User: I have a nanobody designed against AsIV-cont00015-ORF1 from Apophua simplicipes ichnovirus.

Target: MYCVVDVLGFKQSGKEFVLKEFAMVTIDVKTVKHLEFVVKPPYPFNSLLKEYQYINSRLTRNVHGISWDSGTIPYEESKLYIRELLKKVHTIYVRGSEKRVWLRSLLNFSVQVVDLKKLECPSARELKKVSELHMCI

Starting binder: QVQLVESGGGLVQAGGSLRLSCAASGYTSSIDIIGWYRQAPGKERELVAGIVIDFDVTYYADSVKGRFTISRDNAKNTVYLQMNSLKPEDTAVYYCAARLRRSLDKLYWGQGTQVTVSS

Here is the predicted structure of the unmutated complex.
């Protein structure tokens, strides 16, 4: 079973990643499943240092379009959902070394995570069909 | 227009059990995440247990793990919360909540059912 994951988010002090959106596609022999969710912020926007309020406003406006305050899944609970969703996956594919590092850290380095940039493959969001992903792996 | 109706709350002695039900209607095939939240007086509403439906993945808060079990009956569009070994700290209004697959920024809530655990 193959899984492609993508994440979007924000920055906090120490340039740490703050998850905002999680998306995955799983490909099994007979089925393709898709899941996407947006997580609630771990704390109010105004708790960020002003530098990061500025950076994150630009991320919303210019990069991903998702506001800090949006989301339905509580932040810490979302991480547990992600661990359970990926628990039985043999290999996870992401695009970008930062996303790979973050995801390995979340999963306690317990699963193989492959960076699609190393394979010159398009991102999960750029793929139009599941068959195109199979050609990359 | 998802509608969620909880039932099964009530008064129970510590150590007892209750089973909550959440009957879903309207757009039920679009629900992708469904679960139970609770709110005790003076506290924020917290997630207790949840299901990611298409993946059959469950989540439990640490405070209920091993005591509560979430399950779903697809044929009846009903989600259950089996609550065993109840403690006075479990006293709260329990809410069913659902998210639709294409509505990433909305949770739909039931009206809640009271659970009271006496010592």

How does it sit?

Reply: In CDR2, Val52, Phe55, Val57 and Tyr59 cover a patch of target strand and helix around Leu35, Tyr81 and Leu85. CDR3 reaches target Glu36, Phe37, Val38 and Thr72, while framework Leu47 meets target Glu77. Numbering is sequential along each chain. Every structure and binding outcome here is computed, not measured.

User: Binder Leu104 touches target Glu36 and Val38, and its backbone hydrogen-bonds to Thr72. Say whether L104E raises binding.

Reply: It doesn't; predicted binding is flat, so the edit is dropped. Glutamate finds no lasting partner, but binder Asp105 takes up target Val38 and Thr72, perhaps compensating.

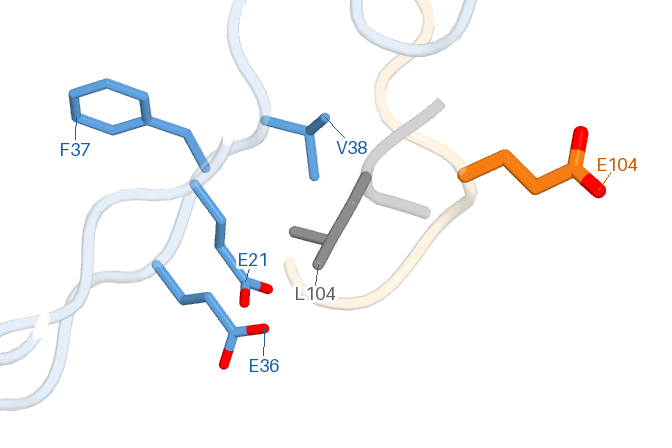
L104E near target Glu36 and Val38, with the old side chain gray, the new orange and target residues blue. The close-ups each come from a single predicted structure, whose polar contacts are dashed; only those that persist from model to model count as bonds in the text.

User: Binder Gly50 grazes target Tyr81. Would G50D make a stronger or weaker binder?

Reply: Neither; the prediction is comparable, and glycine stays. Aspartate hydrogen-bonds to Tyr81, which may only repay the cost of shedding its water.

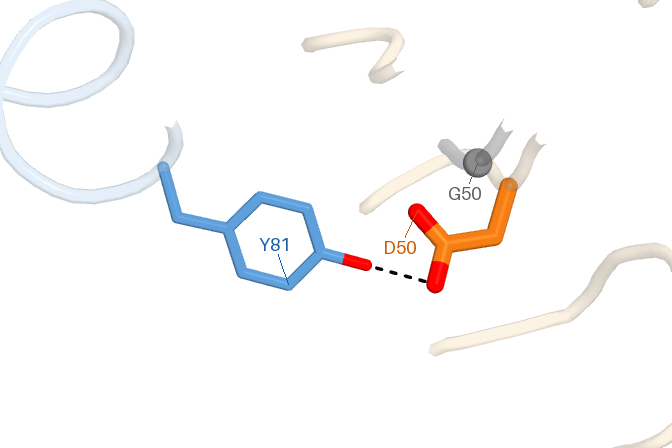
G50D beside target Tyr81.

User: Binder Phe55 rests against target Met24, Thr26, Lys33, His34, Leu35 and Leu85. Would F55N mature affinity?

Reply: No, it severely erodes predicted affinity. No reliable binding arrangement emerges, probably because a small polar amide cannot replace the ring on this largely nonpolar surface.

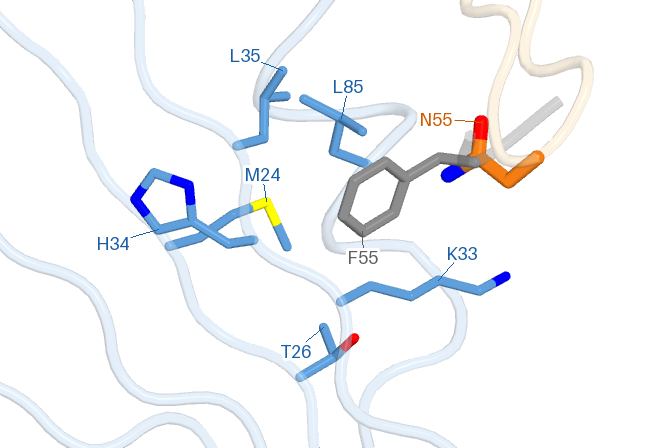
F55N overlaid on the earlier pose, near target Leu35 and Leu85.

User: Back at binder Leu104, against target Glu36, Val38 and Thr72, does L104N make a weaker binder?

Reply: No, a stronger one in the prediction, and this mutant becomes the parent sequence. Asparagine still touches target Val38, hydrogen-bonds to its backbone and forms a backbone-to-backbone bond with target Gly71. A short amide seems to suit these exposed backbone groups.

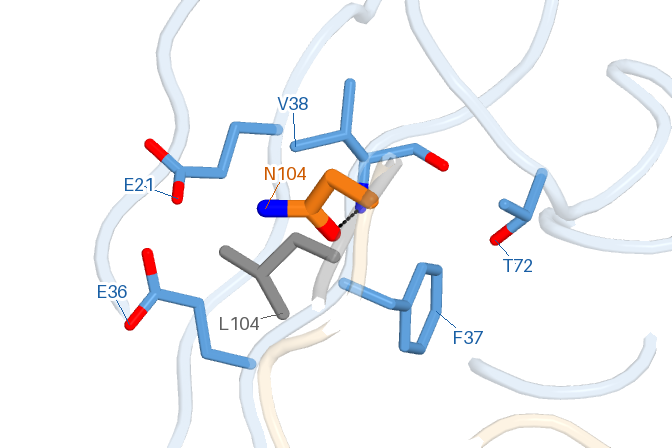
L104N near target Glu36, Val38 and Thr72.

User: Binder Phe55 still covers the same patch. Is F55N likely to be harmful in the new parent sequence?

Reply: Yes, it is predicted to be very harmful. Again the binder has no dependable placement, so Asn104 apparently cannot make up for the missing ring.

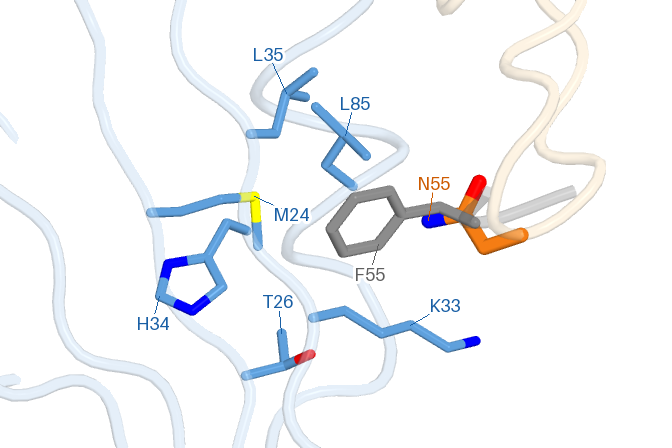
F55N overlaid on the earlier pose, near target Met24 and Leu35.

User: Binder Val52 contacts target Leu35, Tyr81 and Leu85. Does the V52W mutant bind more tightly or more loosely than the parent sequence?

Reply: More loosely, as modelled. Tryptophan adds target Phe37, but the binder shifts, separating its Leu47 from target Glu77 and its Arg99 from Phe37, and breaking Asn104's hydrogen bond to target Val38. The double ring is probably too bulky.

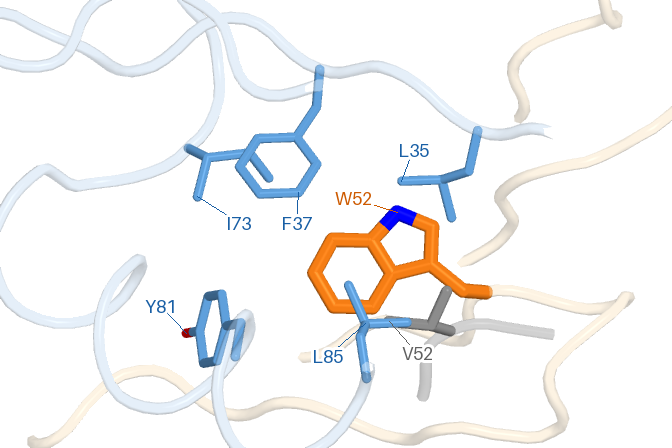
V52W among target Leu35, Phe37, Tyr81 and Leu85.

User: Say whether F55V, replacing the binder's ring against target Leu35 and Leu85, raises binding.

Reply: It doesn't; predicted binding falls sharply, with no convincing complex. Valine is hydrophobic but likely too short to span the patch.

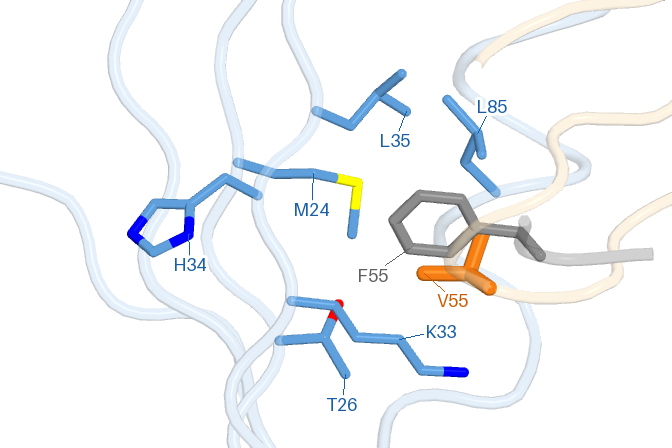
F55V near target Thr26, Leu35 and Leu85.

User: Binder Asp54 hydrogen-bonds through its backbone to target Lys33. Would you call the D54H mutant stronger or weaker?

Reply: Weaker, by prediction. The backbone bond survives, so the contacts don't explain it. Losing a negative charge near the lysine might contribute.

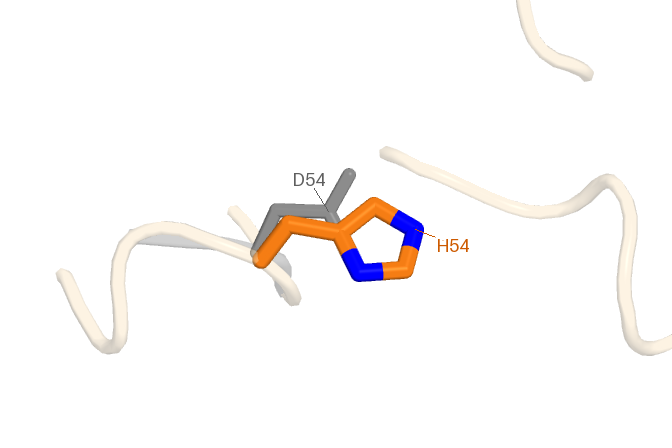
D54H, with no target residue close enough to be drawn.

User: Would F55L, at the binder's contact with target Met24, Leu35 and their neighbours, be an affinity-maturing edit?

Reply: No, computed affinity drops steeply, and the docking becomes uncertain. Even a sizeable aliphatic group seems unable to replace a flat aromatic face.

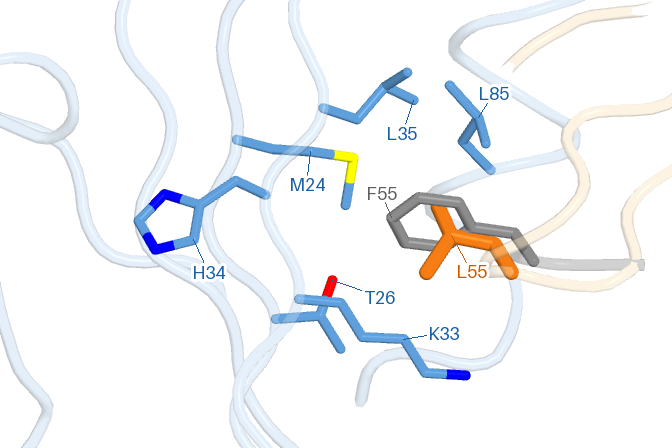
F55L near target Met24, Leu35 and Leu85.

User: Binder Asp105 only brushes target Thr72. Does D105N weaken binding?

Reply: Yes, it is expected to. Asparagine skims target Gly71 and Thr72, while binder Asn104 loses its hydrogen bond to target Val38. Aspartate may help position the loop.

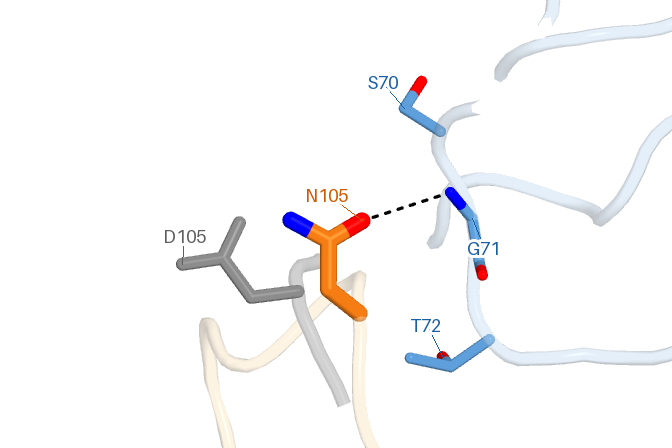
D105N beside target Ser70, Gly71 and Thr72.

User: Binder Val57 leans on target Glu84 and Leu85. Is V57I likely to be harmful?

Reply: Yes, severely so in the prediction, which yields no trustworthy arrangement. Perhaps the helix leaves no room for an extra carbon, though there are no contacts to confirm that.

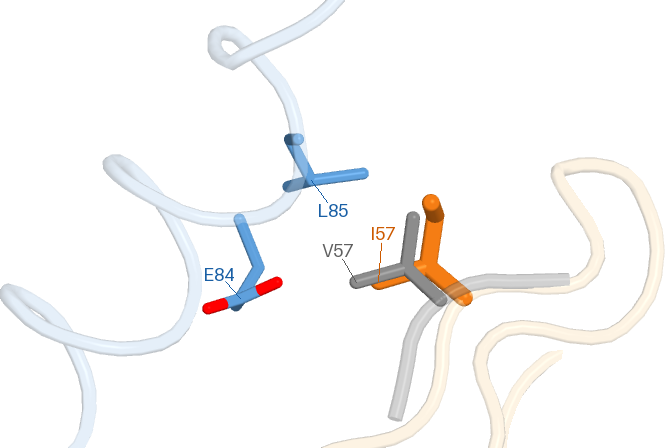
V57I beside target Glu84 and Leu85.

User: F55W enlarges the binder ring lying between the target's strands and Leu85. Is binding tighter or looser?

Reply: Looser, as computed, though less drastically than with the smaller replacements. Tryptophan keeps target Met24, Thr26, Lys33 and Leu85 but loses His34 and Leu35. An aromatic ring appears to preserve docking, with phenylalanine fitting better.

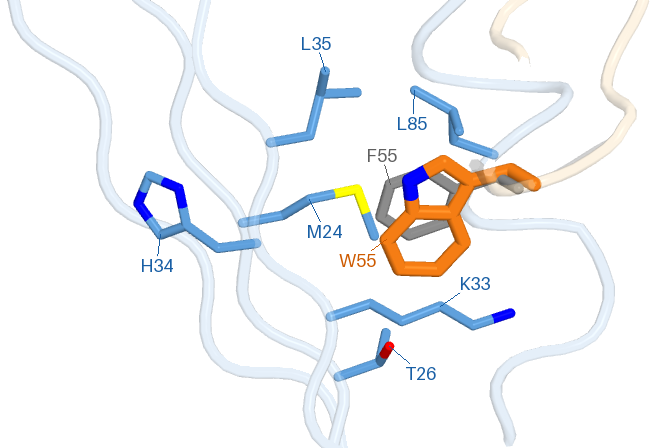
F55W near target Lys33, His34, Leu35 and Leu85.

User: In CDR1, Asp32 hardly reaches target Leu35. Say whether D32M raises binding.

Reply: It does, by a large predicted margin, and joins L104N in the parent sequence. Methionine settles against Leu35, plausibly a better neighbour for leucine than a charged group. Binder Tyr37 gains a hydrogen bond to target Glu77, and binder Arg99 trades target Glu36 and Phe37 for a bond to Thr72. Binder Phe55 leaves target Met24. This rearrangement may supply part of the gain.

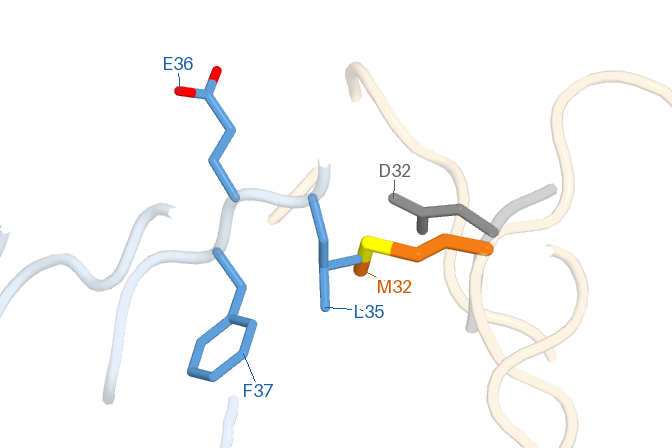
D32M beside target Leu35, Glu36 and Phe37.

User: Binder Asn104 now touches target Val38, with a backbone bond to Thr72. Would N104I be stronger or weaker?

Reply: Weaker, as modelled. Isoleucine meets target Phe37 instead, binder Asp105 takes over the Thr72 bond, and binder Val52 loses target Leu35. A small polar residue again seems to seat the loop better.

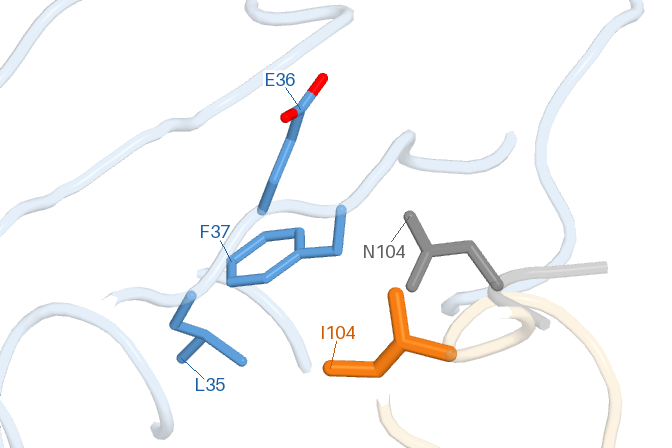
N104I near target Leu35 and Phe37, with the old binder overlaid on the new pose.

User: Binder Val52 now contacts target Leu35 and Leu85. Would V52F mature affinity?

Reply: Yes, predicted affinity improves, and the edit enters the parent sequence. Phenylalanine reaches target Tyr81 as well as both leucines. Binder Tyr59 gains target Glu84, although binder Met32 loses Leu35. A single ring probably fills this space without tryptophan's crowding, though V52W has a different parent sequence.

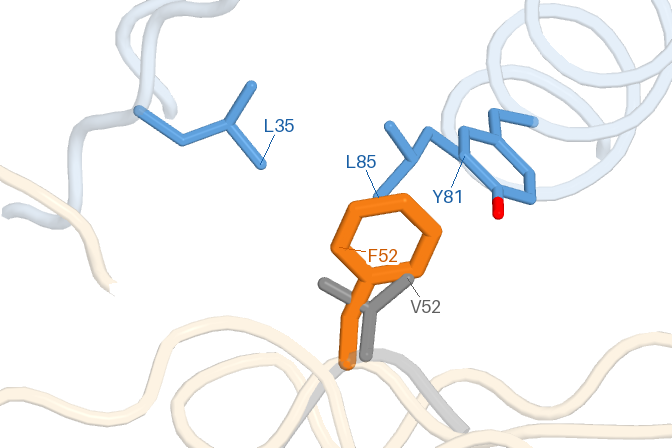
V52F among target Leu35, Tyr81 and Leu85.

User: With binder Phe52 bridging those three target residues, does F52M make a weaker binder?

Reply: Yes, weaker in the prediction. Methionine keeps target Tyr81 and Leu85 but cedes Leu35 to binder Met32, and two CDR3 contacts with target Thr72 disappear. A flexible chain may brace the patch less well.

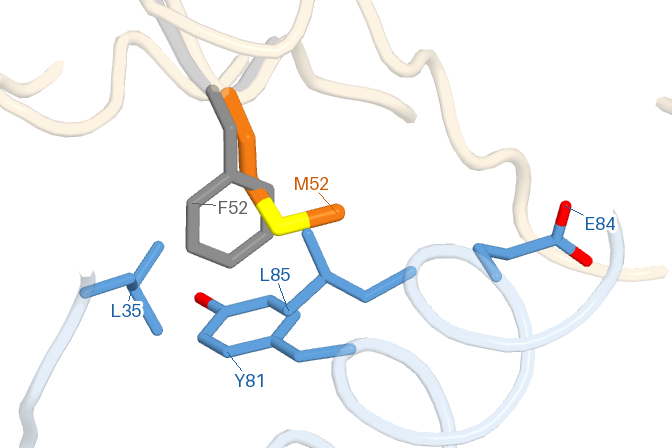
F52M among target Leu35, Tyr81, Glu84 and Leu85.

User: Binder Phe55 retains target Thr26, Lys33, His34, Leu35 and Leu85. Is F55T likely to be harmful?

Reply: Yes, a large loss is predicted, with no well-defined complex. Small, polar threonine presumably leaves the patch uncovered.

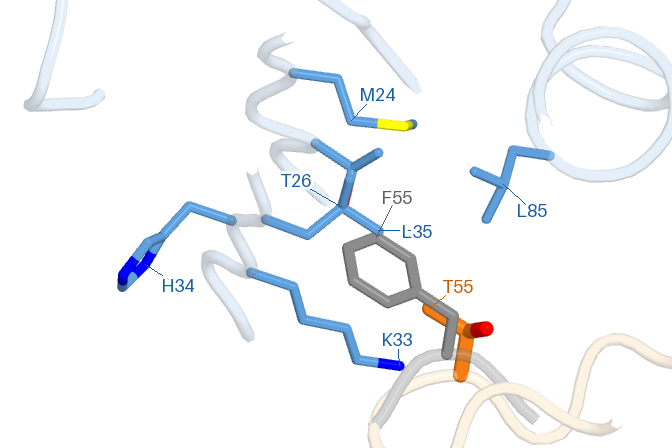
F55T overlaid on the earlier pose, near target Thr26, Leu35 and Leu85.

User: Binder Arg102 forms a salt bridge with target Glu36. Does the R102E mutant bind more tightly or more loosely?

Reply: Neither; it is predicted to bind about as well, and arginine stays. Glutamate has no stable partner, and binder Asp105 loses target Thr72. The bridge apparently adds little, perhaps because water competes for it.

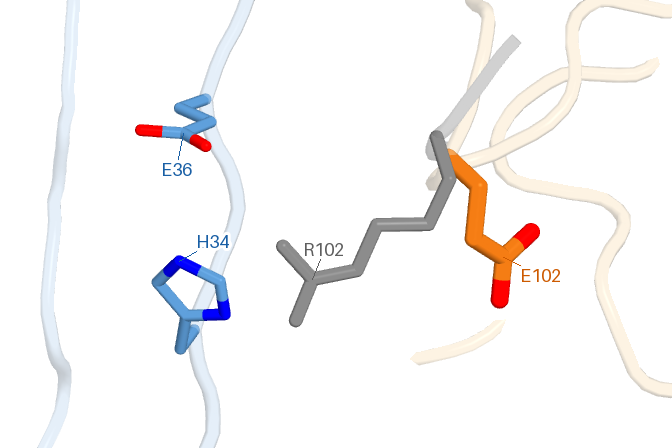
R102E near target His34 and Glu36.

User: Which design is best overall?

Reply: The one carrying D32M, V52F and L104N, which has a confidently modelled interface and is predicted to bind far better than the start.

Final binder: QVQLVESGGGLVQAGGSLRLSCAASGYTSSIMIIGWYRQAPGKERELVAGIFIDFDVTYYADSVKGRFTISRDNAKNTVYLQMNSLKPEDTAVYYCAARLRRSNDKLYWGQGTQVTVSS

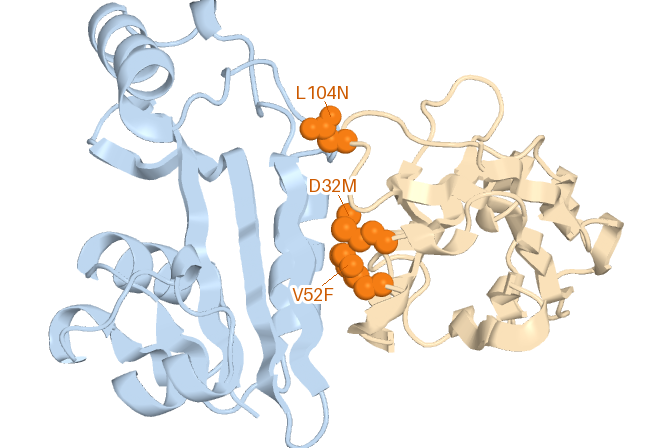
The final complex, with the target pale blue, the binder pale orange and the D32M, V52F and L104N side chains as orange spheres.

User: What does this target want from a binder?

Reply: The predictions favor closely fitted hydrophobic cover over target Leu35, Tyr81 and Leu85. On the binder, that means Phe55 above all, phenylalanine at 52, compact valine at 57 and Tyr59 alongside. They prefer methionine to aspartate at 32 and asparagine to leucine or isoleucine at 104, though neither keeps a steady contact in the final model.

Around that core, they favor keeping binder Asp54 and Asp105, while binder Tyr37 and Arg99 hydrogen-bond to target Glu77 and Thr72, respectively. They argue against nonaromatic residues at 55, tryptophan at 52 or 55, and isoleucine at 57. Adding a hydrogen bond at 50 or removing the salt bridge at 102 makes little predicted difference.